Mutational analysis of a minibinder against shikimate kinase

The target was shikimate kinase from an Actinomycetota bacterium.

Target sequence: MNINLIGMRGVGKSNVARRLSVLTKRPVMSTDVLIEYESGMGLPQFVAARGWRAFRDLEFDIIARLAELDGLIVDCGGGALIDLDSAGDEIYSARKVQLLRDGGPIVYLAGDIPRLAAKTASDPTRPVIDPALSAEAIMRRREPFYVSAADWTIMVERDTRQQAAEAIAARYPE

Starting binder sequence: LMSKDELKDIGLEAGKEIVEIATKKYPELKGTGVLIEAHKKFMKKLAELLSEYDKYKKAVEELEN

Predicted starting complex, target first:
Amino acid sequence: MNINLIGMRGVGKSNVARRLSVLTKRPVMSTDVLIEYESGMGLPQFVAARGWRAFRDLEFDIIARLAELDGLIVDCGGGALIDLDSAGDEIYSARKVQLLRDGGPIVYLAGDIPRLAAKTASDPTRPVIDPALSAEAIMRRREPFYVSAADWTIMVERDTRQQAAEAIAARYPE
Amino acid sequence: LMSKDELKDIGLEAGKEIVEIATKKYPELKGTGVLIEAHKKFMKKLAELLSEYDKYKKAVEELEN
């Protein structure tokens, strides 16, 4: 059984994932890191060269491979629940969510959206999703997808990350 | 003794170097899933190491008291 972590950028999801990894001895597997390894490119470079549709398709392939494995903590990229419709607009990704659920529970690490948006407003290590929208607007558009996908939602603050990891470890002991 | 944050930083750097070496020496492995399996094995060992380090640190602190 895998444990799938979803959450918006800035919530501290990778920090919680690493704490959970120490508690459970499960390896952390980041979808964004694996996209970089498999493509040989940084994420903004990949999107500039190949586009968002190619990025979402590679992300799907990574998630499919991780779903065949067992005993992981899957650190899902911020767009892991996202696909593109024919117009290139973001929609809920039934195909990726189903693969994650086949592997194990989906835990949404939730935070205060205005605070997260302010914290992450300019991050050069991440590709721009839509230059016409604020980070907060993108997060508010995406939040219903996270809520829909989640089996369990935990509010996370900077000083409660260890407690969140402990709660997840206790709920999914094996 | 090193903190967990310092050990995480060392583990992240080591993970990057392993993938860089493997990709440079065996470029044909890109897109095959072998790098994912190698990364999983490394991250498993890192989780085990950090778990044991935490137990060792606590045991040393108890003996000094």
């Amino acid at each position: 059984m895998n444990i799938n972590l979803i959450g918006m950028r800035g919530v501290g999801k990778s920090n919680v994932a690493r704490r959970l990894s120490v508690l459970t001895k499960r390896p952390v597997m980041s979808t964004d890191v694996l996209i970089e390894y498999e493509s040989g490119m940084g994420l903004p470079q990949f999107v500039a060269a190949r586009g968002w549709r190619a990025f979402r398709d590679l992300e799907f392939d990574i998630i499919a491979r991780l779903a065949e494995l067992d005993g992981l903590i899957v650190d899902c990229g911020g767009g892991a629940l996202i696909d593109l419709d024919s117009a290139g607009d973001e929609i809920y990704s039934a195909r990726k969510v189903q693969l994650l659920r086949d592997g194990g529970p989906i835990v949404y690490l939730a935070g205060d959206i205005p605070r997260l948006a302010a914290k992450t407003a300019s991050d050069p290590t991440r590709p721009v999703i839509d230059p016409a929208l604020s980070a907060e607007a993108i997060m508010r558009r995406r939040e219903p997808f996270y809520v829909s996908a989640a089996d369990w939602t935990i509010m996370v603050e900077r000083d409660t990350r260890q407690q969140a990891a402990e709660a997840i470890a206790a709920r999914y002991p094996e | 003794l090193m903190s967990k944050d310092e050990l995480k930083d060392i583990g992240l750097e080591a993970g990057k170097e392993i993938v860089e070496i493997a990709t440079k020496k065996y470029p044909e492995l890109k897109g095959t899933g072998v790098l994912i399996e190698a990364h999983k094995k490394f991250m498993k060992k890192l989780a085990e190491l950090l778990s044991e380090y935490d137990k060792y640190k606590k045991a040393v602190e108890e003996l000094e008291n």

All structures and binding outcomes described here were computed predictions, with no measured affinities behind them.

E48M left the design a weaker predicted binder. Binder E48, in helix 2, had rested against target K25, and the variant could not be placed reliably on the target. Methionine presumably gave up a favorable pairing of opposite charges. The starting sequence remained the working design.

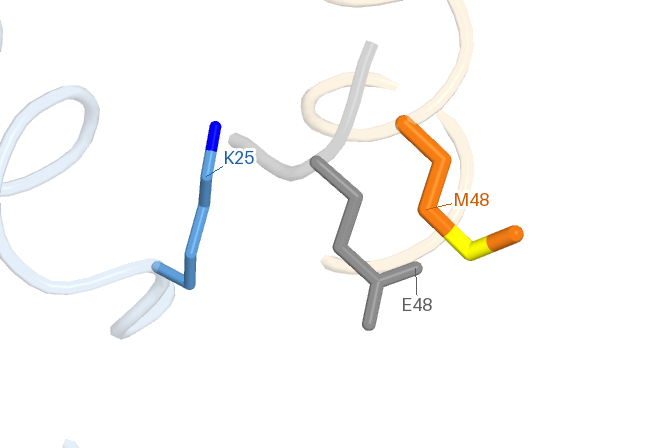
E48M beside target K25, with the old side chain in gray, the new one in orange and target residues in blue. The close-ups each come from a single predicted structure, whose polar contacts are dashed; the text goes by what most predictions agree on, which may be fewer bonds.

With I36K in place, predicted binding fell sharply. Binder I36, in helix 2, had packed against target L34 and R65, and no dependable complex emerged with lysine. A positive charge was probably ill suited to a spot between a hydrophobic side chain and an arginine.

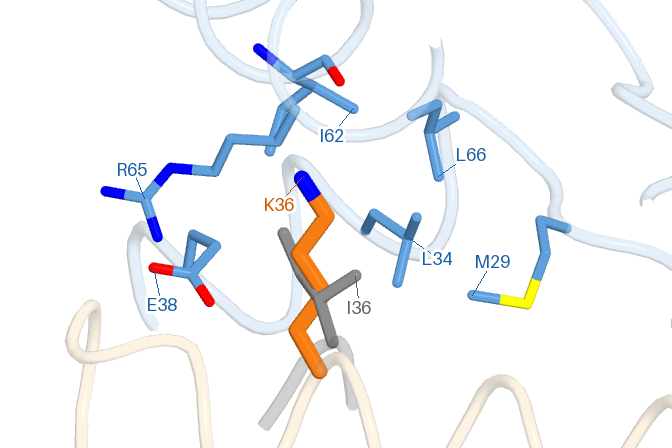
I36K, overlaid on the working design's pose, with target L34, E38 and R65.

After K8N, G15S and G31P, the binder was expected to bind far more loosely. In helix 1, K8 had lain against target R18 and G15 had grazed target Y37, while the backbone of loop residue G31 had hydrogen-bonded to target E38 and R65. The variant's placement was uncertain. Proline may have distorted the loop, but its effect was not isolated.

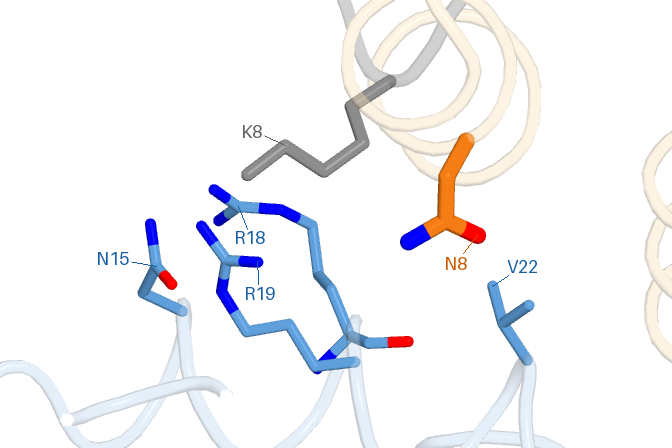
K8N with target N15, R18, R19 and V22.

T32S with I36M appeared to hurt modelled binding. The backbone of binder loop residue T32 had hydrogen-bonded to target R65, which binder I36 also touched. No reliable complex was obtained. Flexible methionine may have fitted less well than branched isoleucine, although either mutation could have been responsible.

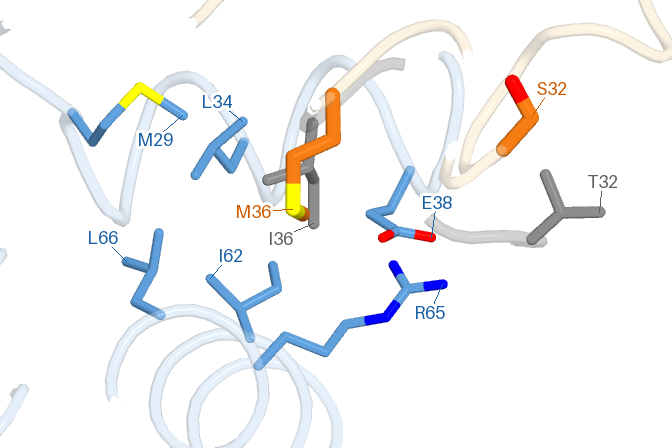
I36M and T32S with target L34, E38 and R65.

In predicted binding, the variant with H39Y and A47D was severely impaired. In helix 2, H39 had nestled against target M29, L34 and Y37, and A47 against target S21 and K25. A larger ring or a new carboxylate might have crowded these sites, but there was no trustworthy pose in which to check.

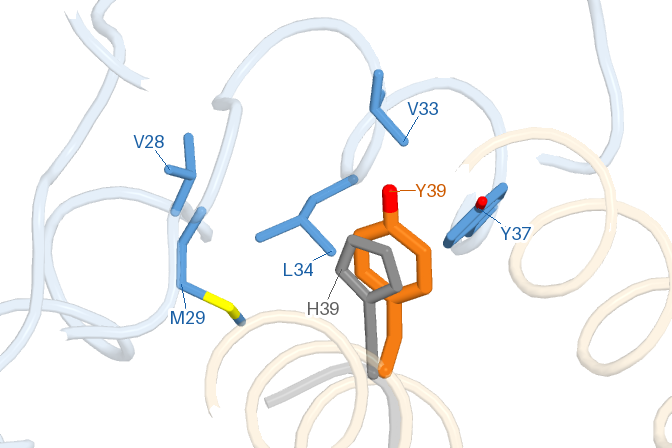
H39Y, overlaid on the working design's pose, with target M29, L34 and Y37.

K8R, A47G and E52G left the design a much weaker predicted binder, without a well-defined position on the target. Arginine kept a positive charge at the site facing target R18. The glycines removed the methyl group that had met target S21 and K25 and a glutamate that had brushed K25, and they may also have destabilized helix 2.

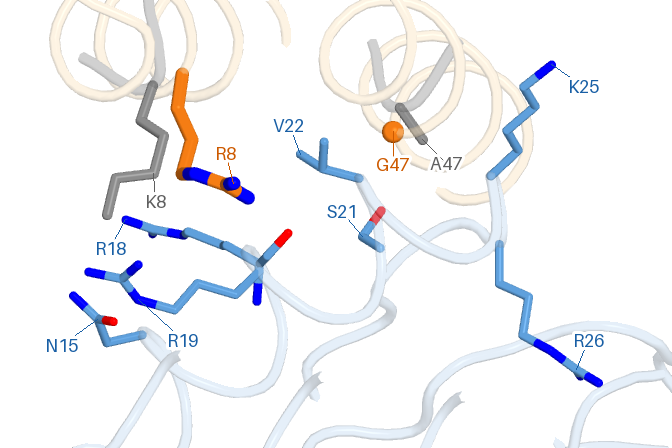
K8R and A47G, overlaid on the working design's pose, with target R18, S21 and K25.

With T32K and G33Y in place, computed binding dropped steeply. Both binder loop positions had bordered target R65, T32 through a backbone hydrogen bond and G33 only marginally. New contacts could not be assigned with confidence. Charge repulsion and the loss of glycine's flexibility were both plausible causes.

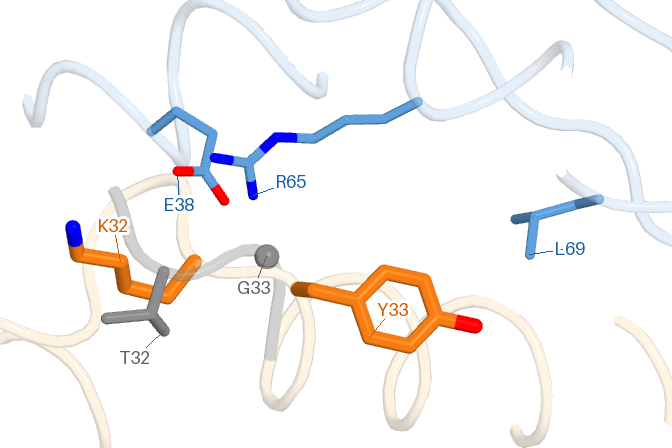
G33Y and T32K, overlaid on the working design's pose, with target E38, R65 and L69.

After K30R and K40R, the binder was predicted to bind more tightly. In the loop, K30 had only skimmed target E38 and G40, whereas R30 packed against target E38 and S39. In helix 2, R40 kept the lysine's contacts with target M29 and L72 and added P27, while binder T32 lost its hydrogen bond to target R65. Arginine probably offered more contact surface at the same charge, though neither mutation was tested alone. This variant became the working design.

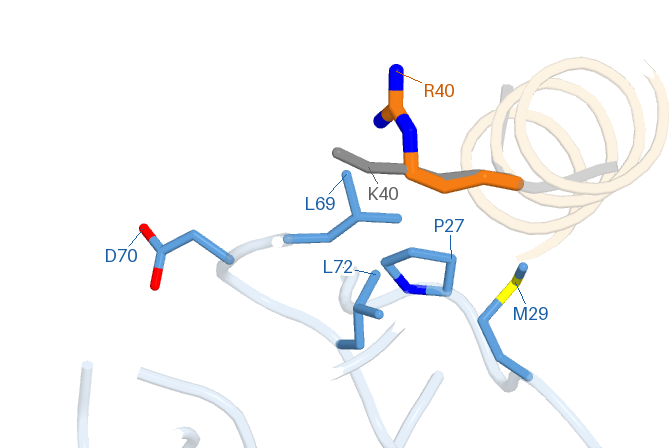
K40R with target P27, M29 and L72.

K8D, L35E and M43A together appeared to hurt predicted binding badly. Binder K8 had faced target R18, while in helix 2 L35 had lightly touched target Y37 and E38 and M43 had covered target P27 and V28. The variant had no credible pose. An acid near target E38, or the loss of methionine's bulk, may have outweighed any attraction to R18.

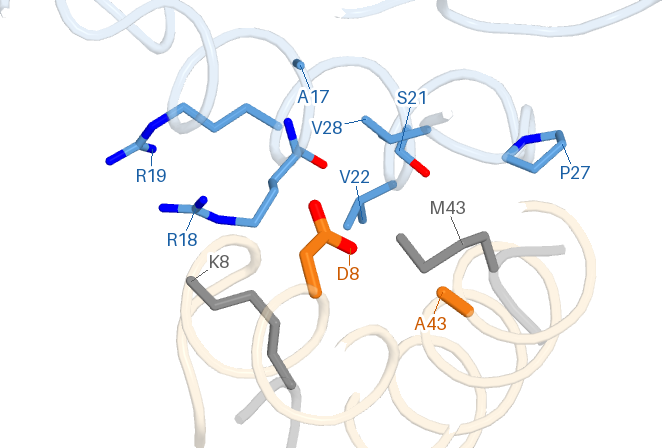
M43A and K8D, overlaid on the working design's pose, with target R18, P27 and V28.

In modelled binding, the K8Y variant was greatly improved. Binder K8 had held its positive charge close to target R18, and tyrosine kept the packing without that repulsion. Elsewhere, binder D9 gained a salt bridge to target R18, binder K16 reached target V33, and binder R30 traded contact with target S39 for a hydrogen bond to the backbone of target Y37. An aromatic ring probably suited the flat guanidinium group of R18; the earlier K8N and K8D had also removed the positive charge, but lacked a ring and came with other mutations. K8Y was carried forward.

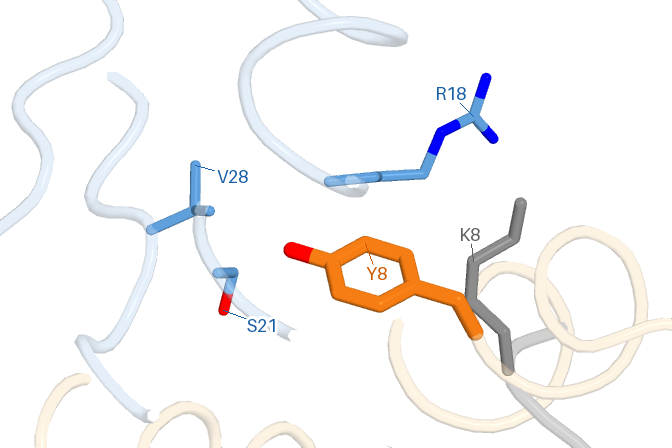
K8Y with target R18, S21 and V28.

E48D left the design an about equally good predicted binder and was not retained. The shorter side chain scarcely reached target K25, and binder A47 lost contact with target S21. Taken with E48M, this suggested that negative charge mattered more here than close packing.

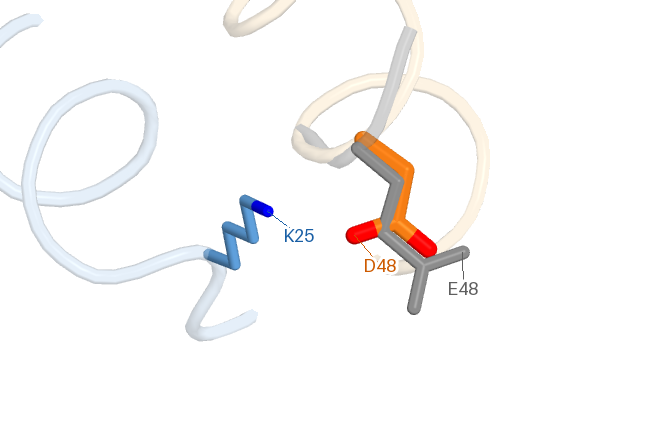
E48D beside target K25.

With I36V and M43W in place, predicted binding fell markedly. Binder V36 still met target L34 and R65, and binder W43 still met target P27. Binder K16, however, lost contact with target V33 and Y37, and binder R30 exchanged its hydrogen bond to target Y37 for packing against S39. Binder H39 gained a hydrogen bond to the backbone of target V28. These mixed changes did not clearly explain so large a loss.

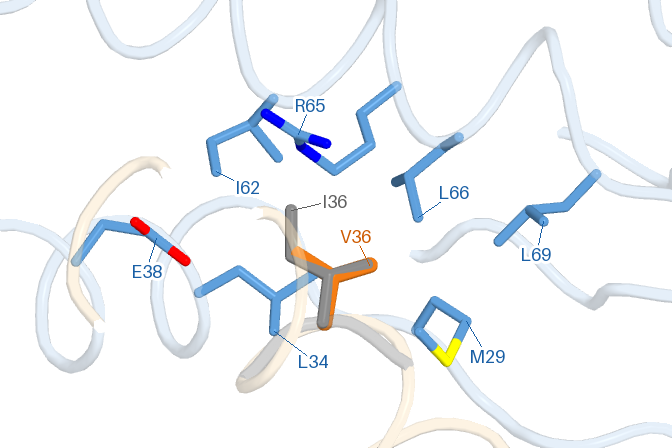
I36V with target L34, I62, R65 and L66.

After I36F, the binder was expected to bind more loosely. Phenylalanine kept the isoleucine's contacts with target L34 and R65 and extended to E38, I62 and L66. The added contacts did not account for the decline; the site may have favored isoleucine's shape over greater bulk.

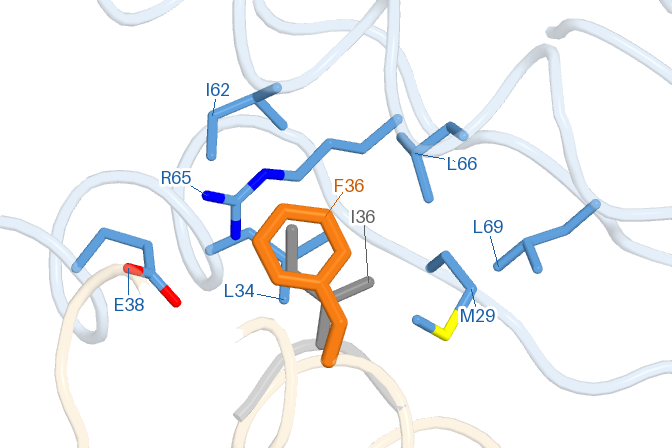
I36F with target L34, E38, I62, R65 and L66.

Y8F, T32S and S51A together appeared neutral for computed binding and were not kept. Binder F8 stayed against target R18 and also reached V28, suggesting that the tyrosine hydroxyl was dispensable. Binder S32, like threonine, hardly touched target R65. In helix 2, A51 kept the serine's contact with target K25 but lost V22, while binder D5 gained a hydrogen bond to target N15.

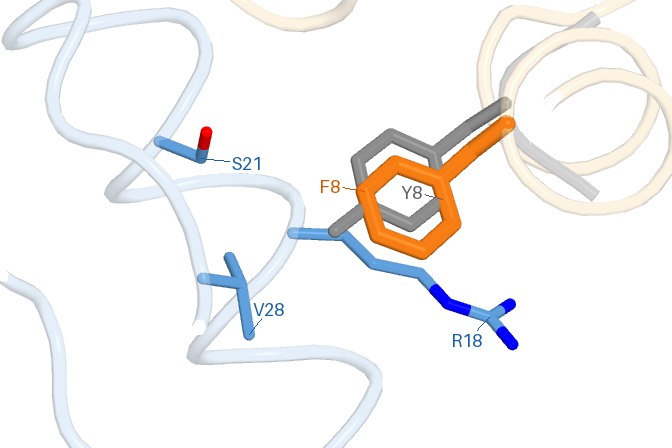
Y8F with target R18, S21 and V28.

In predicted binding, the variant with T32Q, I36Y and K44S was strongly impaired. Binder Q32 remained peripheral, and Y36 still packed against target L34 and R65. Binder S44 lost the lysine's hydrogen bond to the backbone of target K25 and most of its contact with P27. Further along helix 2, A47, E48 and S51 lost packing against target S21, K25 and V22, respectively, although R40 gained a hydrogen bond to the backbone of target D70. The helix may have been seated less well, but no single mutation could be blamed.

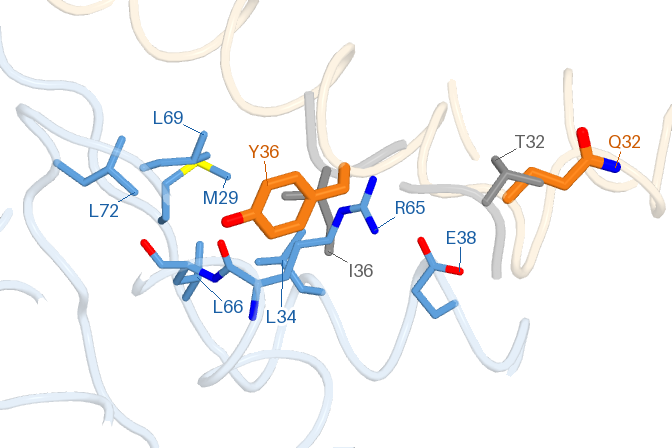
I36Y and T32Q with target L34, E38 and R65.

Y8F, T32S and R40Y left predicted binding about the same, and the working design was retained. Binder F8 again touched target R18 and V28, and S32 remained marginal. Binder Y40 covered target M29 and L72, as arginine had, along with P27. Small gains at binder K16 and R30 came with a lost contact at S51. Position 40 seemed to need a broad side chain more than a charge.

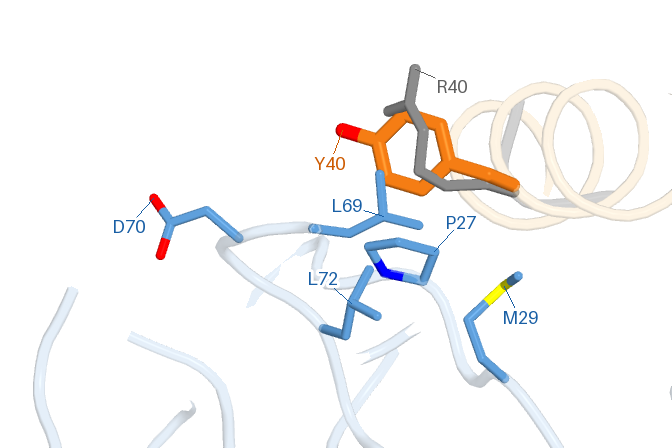
R40Y with target P27, M29 and L72.

With L50D in place, modelled binding fell. Aspartate in helix 2 still touched target V22, but a carboxylate was presumably a poorer partner than leucine for that hydrophobic side chain. Contacts with target Y37 also shifted, with losses at binder K16, R30 and L35 and gains at E20 and T23.

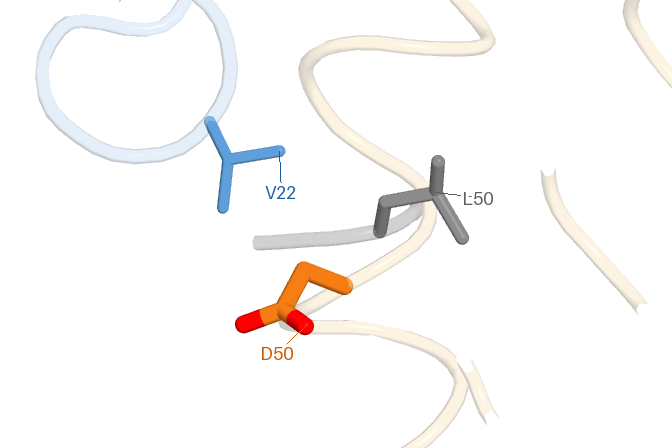
L50D beside target V22.

After K4V, K16D and S51Q, the binder was predicted to bind more tightly. In helix 1, position 4 stayed at the fringe of target V22, while D16 gave up the lysine's contact with target V33 but hydrogen-bonded to Y37 and still packed against it. Binder Q51 kept the serine's contacts with target V22 and K25 and added hydrogen bonds to the backbone of target V22 and L23. Binder D5 also gained a backbone hydrogen bond to target R18, and binder R30 reached target G40. The new hydrogen bonds plausibly explained the gain, though the mutations were not separated. All three were kept.

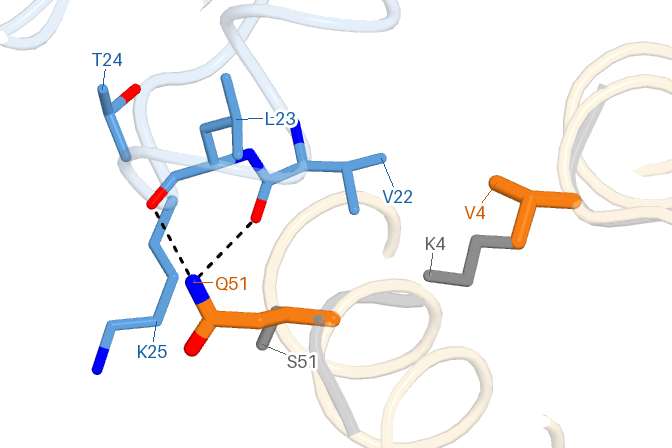
S51Q and K4V with target V22, L23, T24 and K25.

The best design overall carried K4V, K8Y, K16D, K30R, K40R and S51Q. It was predicted to bind far better than the starting binder, with a confidently modelled interface.

Final binder sequence: LMSVDELYDIGLEAGDEIVEIATKKYPELRGTGVLIEAHRKFMKKLAELLQEYDKYKKAVEELEN

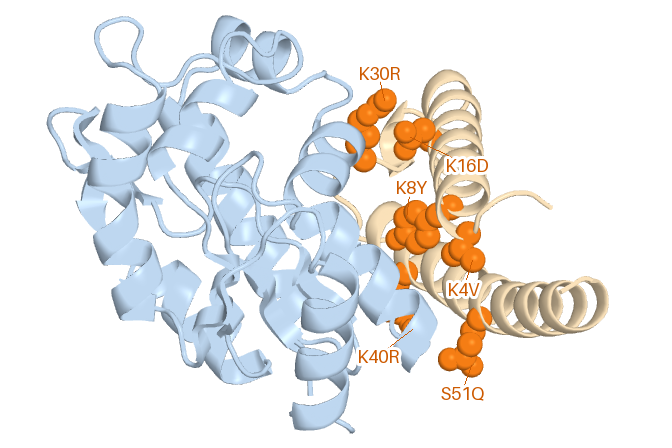
The final complex, with the target in pale blue, the binder in pale orange and the side chains that differ from the start as orange spheres.

The predictions favored a binder with an aromatic residue at position 8 against target R18, flanked by acidic D5 and D9. Helix 2 carried much of the interface: I36 against target L34 and R65, H39 against target M29, L34 and Y37, M43 and K44 against target P27, small A47 against target S21 and K25, and hydrophobic L50 near target V22. Among these, only the preferences at 36 and 50 rested on single mutations. Binder position 48 favored an acid near target K25, and position 40 accepted a broad side chain, arginine or tyrosine, over target M29 and L72. Hydrogen-bonding side chains on the binder, D16 and R30 toward target Y37 and Q51 toward the backbone of target V22 and L23, were favored in combination with other mutations.

The predictions argued against a positive charge at binder position 8 or 36, a bulky ring at 36 and an acid at 50. Less directly, they cautioned against replacing binder loop glycines G31 and G33 or shortening M43 and K44.